# Replacements in a minibinder for a Pirellulaceae response regulator receiver domain

Target sequence: MQSVLEGRRCVIADDVRSSREVLGRWLQEFGLITSCESDGESAWESIQQDECDLVITDIEMPGMSGLELLRNMRSDSNTRVQDLPAIVITSLLDEQVASVVQDFGGTTLVLKPLSKCVLYEVVGCVLGDRPVEPVYTSFQSEQEASGISPSLRYLVDRARASDTR

Starting binder: QAFLLFAEKVKIGGREGYMFIQVPVSPNKSRREVIEEAYNYLISLYNKAKAEKSDSEYKKARLKVLEKAIERLAKLLQ

Backbone model:
Amino acid sequence: MQSVLEGRRCVIADDVRSSREVLGRWLQEFGLITSCESDGESAWESIQQDECDLVITDIEMPGMSGLELLRNMRSDSNTRVQDLPAIVITSLLDEQVASVVQDFGGTTLVLKPLSKCVLYEVVGCVLGDRPVEPVYTSFQSEQEASGISPSLRYLVDRARASDTR
Amino acid sequence: QAFLLFAEKVKIGGREGYMFIQVPVSPNKSRREVIEEAYNYLISLYNKAKAEKSDSEYKKARLKVLEKAIERLAKLLQ
Repeated sequence: MQSVLEGRRCVIADDVRSSREVLGRWLQEFGLITSCESDGESAWESIQQDECDLVITDIEMPGMSGLELLRNMRSDSNTRVQDLPAIVITSLLDEQVASVVQDFGGTTLVLKPLSKCVLYEVVGCVLGDRPVEPVYTSFQSEQEASGISPSLRYLVDRARASDTR
Repeated sequence: QAFLLFAEKVKIGGREGYMFIQVPVSPNKSRREVIEEAYNYLISLYNKAKAEKSDSEYKKARLKVLEKAIERLAKLLQ
């Protein structure tokens, strides 16, 4: 578990209950404190009420969309809110979608569906602001094989161990 | 399904963030086969992205991220 994640606060804005609950559970397992909101308006209220370290939002939500949420954040007079890290999760990512989201101040975009391992790496990068290493991950391997998240370095090390073939 | 996940820090419109590339790979192949598979996939993505008519900051950042991922894998194939 990455120590940089422990105790950090995340607001989740996602109108799909099953997705919202899974994300909330995984982030809590990583040590974060989560506020799970079903729409952009309640997410915006949560961001303004408490200290928040990270926002995870979908683009398409009834009422206030993820784009409108980003606009509110980036236009806020409080620089803590204005500069708040945001991860935009989307079911469709093309250059047009990416450009629009980026114009609203959403620089980090991730395609759905996310695995637990991918979410862990994504939030670790965003909150930890650390050097990036390629990571090998497997949905099936996590359940069946070792339960660990291999990295490219790990794959190289394992191959070296079997070099006698 | 197995993936290689690449992540790079990017700055777009004065704002820092991360760009992630998930590269699908075969889970029951040798290390070299997995790396070759991922390399070819990234080359294909790069060529497609380069052929797009956009000159956006997104495209420029994406091309740079793809180049770095390709370089990392190319080193492992040597």

All structures and binding effects here are predicted rather than measured, and they may be mistaken.

## F to Y at position 3, L to F at position 5

Is this pair an upgrade on the reference, the best design so far (here, the starting binder)? No, it is predicted to be a large downgrade.

In the binder's first strand, F3 and L5 form backbone hydrogen bonds with target T137 and V135. F3 also rests against target F139, and L5 against E121 and V135. The new design has no reliable pose, so neither replacement can be singled out.

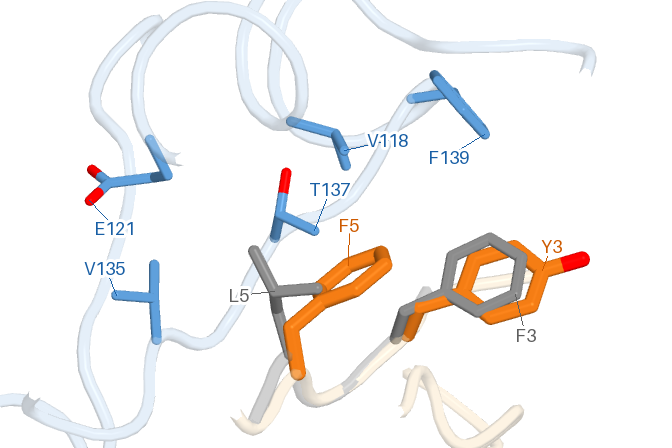
Binder L5F and F3Y overlaid on the reference pose near target V135 and F139, with old side chains gray, new ones orange and target residues blue. These views use one predicted model apiece and draw its polar contacts as dashes; the text follows the consensus of the predictions, so the two can differ.

## A to G at position 7, E to K at position 16

Is this design predicted to bind more strongly? Yes, it appears to bind much more strongly.

Binder G7 only grazes target V132, which A7 lay against. In the second strand, E16 hardly reached target T107, whereas K16 forms a salt bridge with target D129. Binder K9 also gains contacts with D129 and R130. A positive charge plausibly suits this acidic spot, though either replacement could contribute. Both carry forward into the new reference.

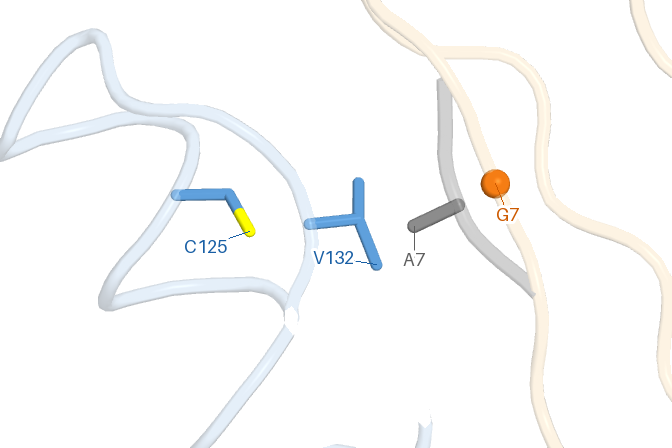
Binder A7G beside target C125 and V132.

## F to Y at position 3, L to Y at position 5

True or false: this pair would cost the binder some of its binding. True; much is predicted to be lost.

Binder Y3 keeps the earlier contacts and adds target L111. Y5 keeps its backbone hydrogen bond but loses leucine's packing against target V118, E121 and V135, and the pose shifts. An aromatic ring may fit this patch poorly.

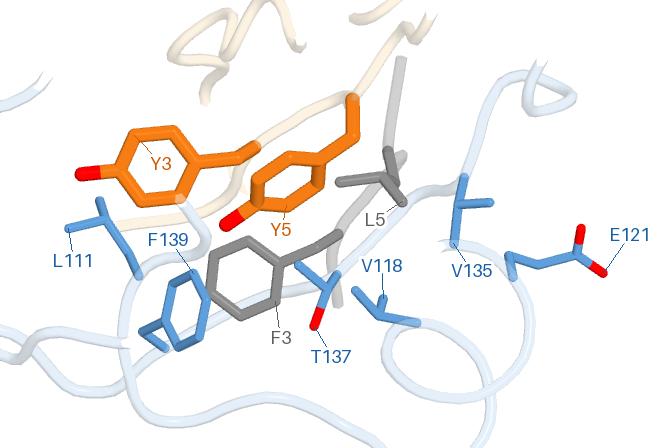
Binder L5Y and F3Y near target L111, V118, E121, V135 and F139.

## L to V at position 5, Y to H at position 18

Are these replacements an upgrade? No, they are a large predicted downgrade.

In the reference, binder Y18 lies across target C125, V126, R130 and V132 and hydrogen-bonds to the backbones of C125 and R130. Histidine is shorter, as is valine compared with L5, so both may fall short of their partners. No dependable pose emerges to confirm this.

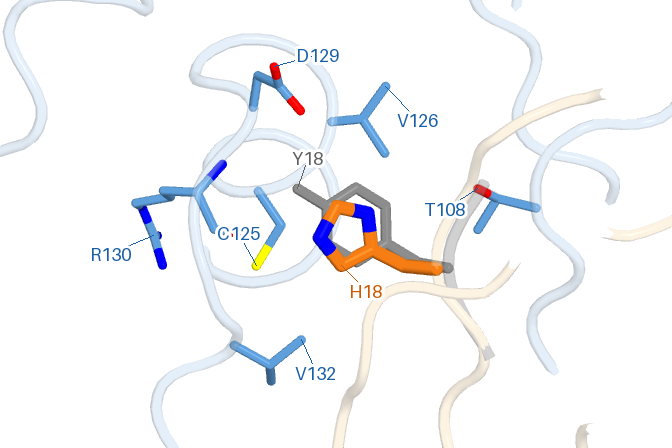
Binder Y18H overlaid on the reference pose near target C125, V126, R130 and V132.

## E to D at position 52

Is the D52 design predicted to bind more strongly? No, it appears comparable.

This binder loop residue sits near target E95 in both designs. Shortening it leaves the like charges close together, which may be why little changes. The reference stays.

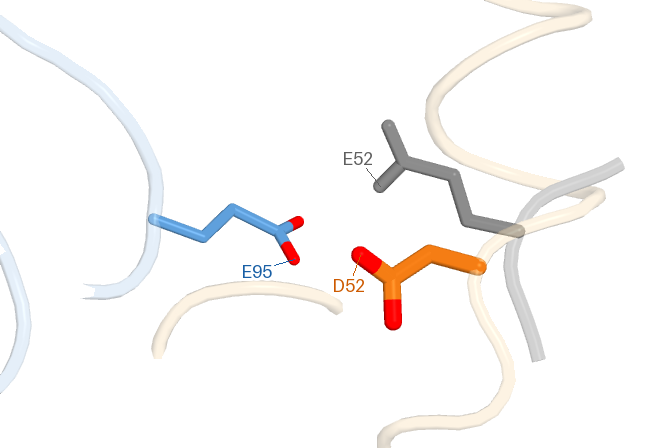
Binder E52D beside target E95.

## R to K at position 15

True or false: this replacement would weaken binding. True; the predicted loss is large.

Binder R15, in the second strand, lies against target R74, G105 and T107 despite sharing R74's charge. K15 makes no lasting contact, and the pose moves. Since the charge is unchanged, arginine's reach and flat tip probably matter.

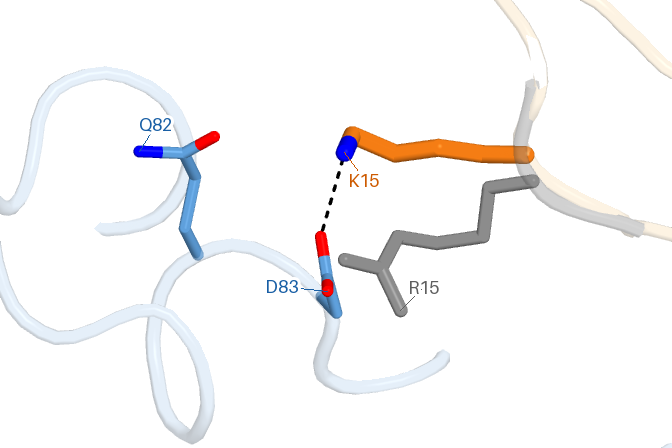
Binder R15K near target Q82 and D83, with the old binder overlaid on the new pose.

## F to Y at position 3, L to Y at position 4

Is this combination an upgrade? No, it is predicted to be more of a sidegrade.

Binder Y3 reproduces the contacts of F3. Y4 still meets target Y136 but loses leucine's contact with L152. The reference stays. Because Y3 is tolerated here, position 5 becomes the likelier cause of the earlier losses in designs containing Y3.

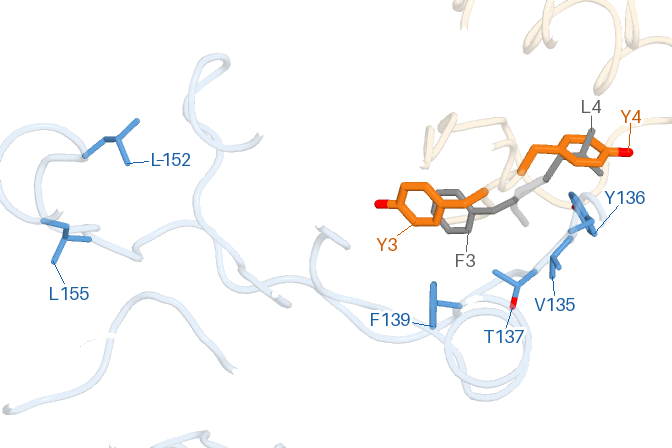
Binder F3Y and L4Y near target Y136, T137, F139 and L152.

## L to Y at position 4, G to T at position 17

Is this design predicted to grip the target more strongly? No, it appears to bind far more weakly.

Binder Y4 again keeps target Y136 and loses L152. G17 only skimmed target T107 and T108, while T17 hydrogen-bonds to the T107 backbone. However, binder L5 loses its packing on target V135, and K9 its hydrogen bond to the D129 backbone. As Y4 was tolerated alongside Y3, suspicion falls on T17, which may strain the second strand.

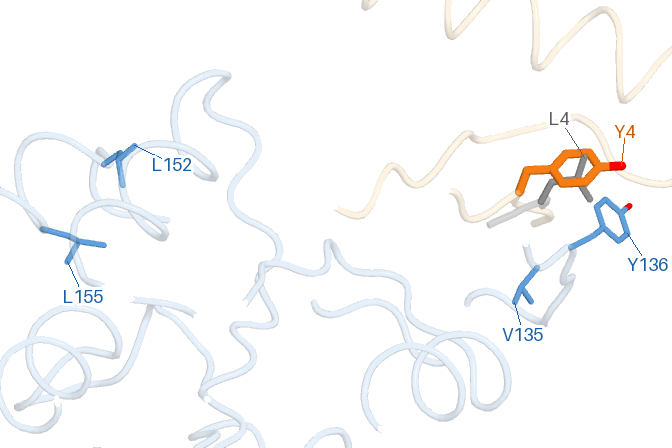
Binder L4Y near target V135, Y136, L152 and L155.

## L to W at position 4, G to A at position 7

True or false: these replacements would give up some binding. True; the modelled loss is large.

Binder W4 touches target Y136 but no longer L152. A7 regains its packing against target V132, while binder Y18 loses its own. The restored methyl group may displace Y18, or tryptophan may be too bulky; the pair does not separate these explanations.

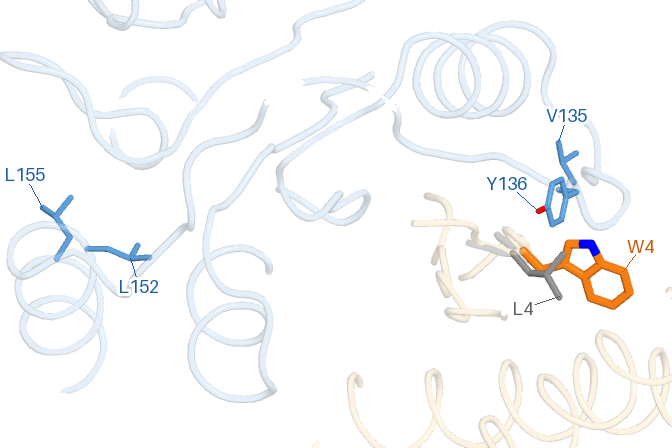
Binder L4W near target V135, Y136, L152 and L155.

## G to P at position 7, R to K at position 72

Is this pair an upgrade? No, the prediction is a steep downgrade.

Binder G7 and R72, the latter in the second helix, only brush the target's V132–P134 loop. The new design has no trustworthy pose. Proline lacks a backbone NH and could disrupt the first strand, though K72 cannot be excluded.

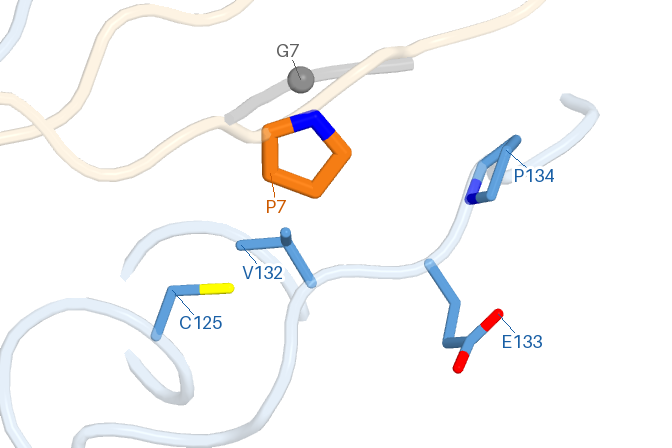
Binder G7P near target C125, V132, E133 and P134.

## L to R at position 5, F to M at position 20

Is this design predicted to bind more tightly? No, it appears much weaker.

Binder L5 covers a largely hydrophobic patch, and F20, in the second strand, rests on target T108, V122 and V132. Arginine brings a charge to that patch, and methionine removes a broad ring. Either could explain why no convincing pose is found.

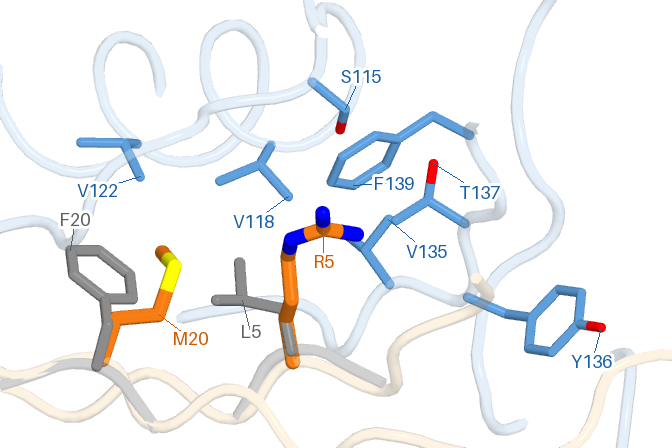
Binder F20M and L5R overlaid on the reference pose near target V118, V122 and V135.

## F to M at position 6

True or false: this replacement would cost the binder some binding. False; it is predicted to gain.

Binder F6, in the first strand, presses against target P134 and L152, whereas M6 just grazes V132. Elsewhere, binder F20, Q22 and V25 gain packing on target C125, L111 and Y136, respectively, while some helix contacts disappear. Flexible methionine may let the strands settle better. M6 carries forward into the new reference.

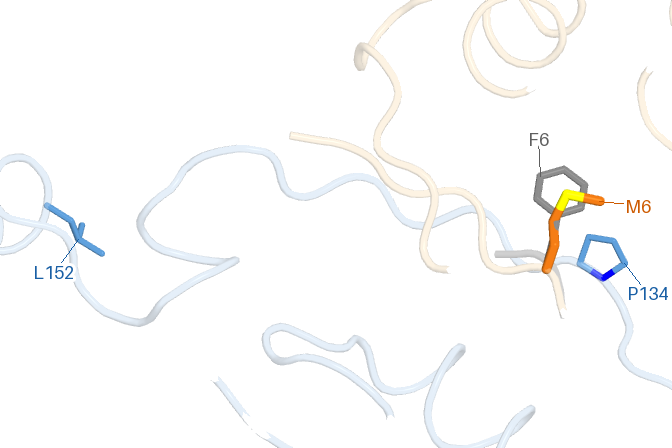
Binder F6M near target P134 and L152.

## M to Q at position 19, Y to L at position 58

Do these replacements make an upgrade? No, they make a predicted downgrade.

Binder M19 only just reaches target T108, and Q19 has no persistent contact. In the second helix, L58 meets target A98, S99 and Q102, as Y58 does. Binder F20 loses target C125, but R15 gains a salt bridge with target D83. These mixed changes do not clearly explain the result.

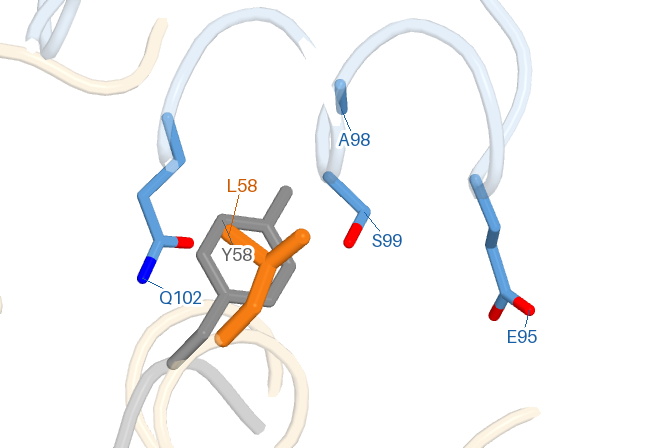
Binder Y58L near target E95, A98, S99 and Q102.

## Y to T at position 18

Is the T18 design predicted to bind more strongly? No, it appears to bind far more weakly.

Replacing binder Y18 alone leaves no credible pose. Threonine keeps a hydroxyl but probably cannot span target C125, V126, R130 and V132 or reach tyrosine's hydrogen-bond partners. The earlier H18 design fits the same reading.

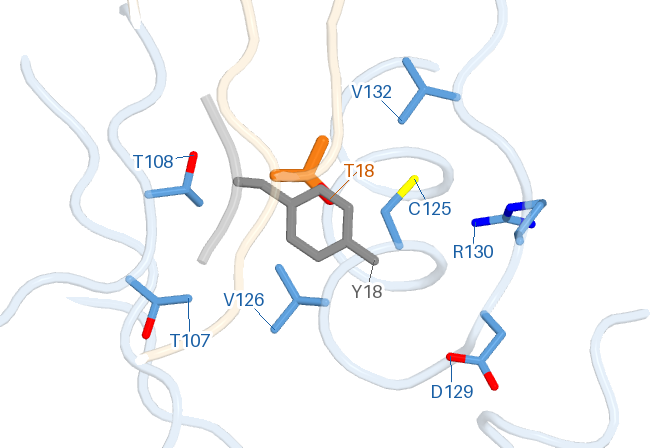
Binder Y18T overlaid on the reference pose near target C125, V126, R130 and V132.

## R to W at position 15

True or false: this replacement would sacrifice binding. True; a large loss is expected.

Binder W15 keeps target R74 and G105, adds Q82 and forms a backbone hydrogen bond with T107. Yet binder K16 loses its salt bridge with target D129, and binder Q22 lets go of target L111. The bulky ring may pull the second strand out of place. With K15 also faring badly, neither charge nor a flat surface alone seems enough.

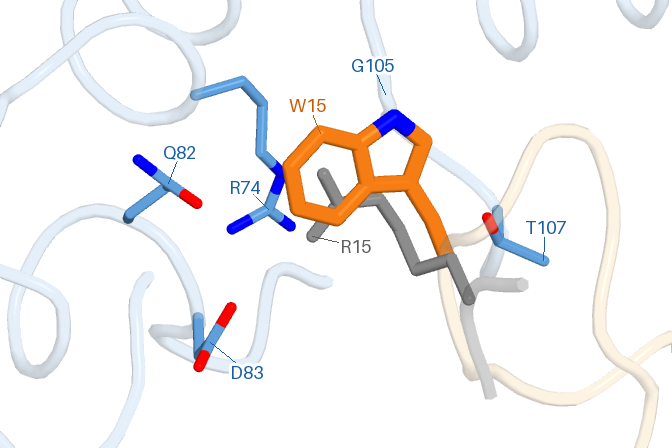
Binder R15W near target R74, Q82, G105 and T107.

## What this target wants from a binder

The best design carries F to M at position 6, A to G at position 7 and E to K at position 16, and is predicted to bind far better than the starting binder.

Final binder: QAFLLMGEKVKIGGRKGYMFIQVPVSPNKSRREVIEEAYNYLISLYNKAKAEKSDSEYKKARLKVLEKAIERLAKLLQ

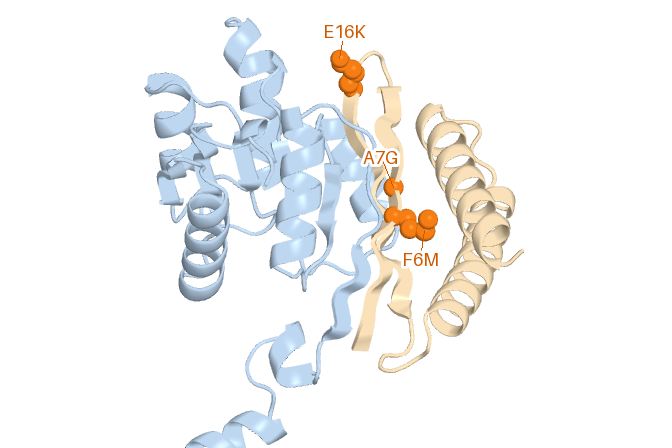
The final complex, with the target pale blue, the binder pale orange and the replaced side chains as orange spheres.

The predictions favor a first strand that pairs with target V135, T137 and F139, with an aromatic residue at binder position 3 and leucine at 5. Every design replacing L5 fares much worse, although each also contains another replacement. Flexible methionine is preferred to phenylalanine at 6. Glycine at 7 is favored together with lysine at 16, which joins binder K9 in pairing with target D129.

On the binder's second strand, the clearest predicted preferences are arginine at 15 and tyrosine at 18, with F20 supplying hydrophobic packing nearby. The predictions argue against shortening Y18 or exchanging R15 for lysine or tryptophan. On evidence from paired replacements only, they also discourage tryptophan at 4, proline at 7, threonine at 17, and aromatic, charged or smaller side chains at 5.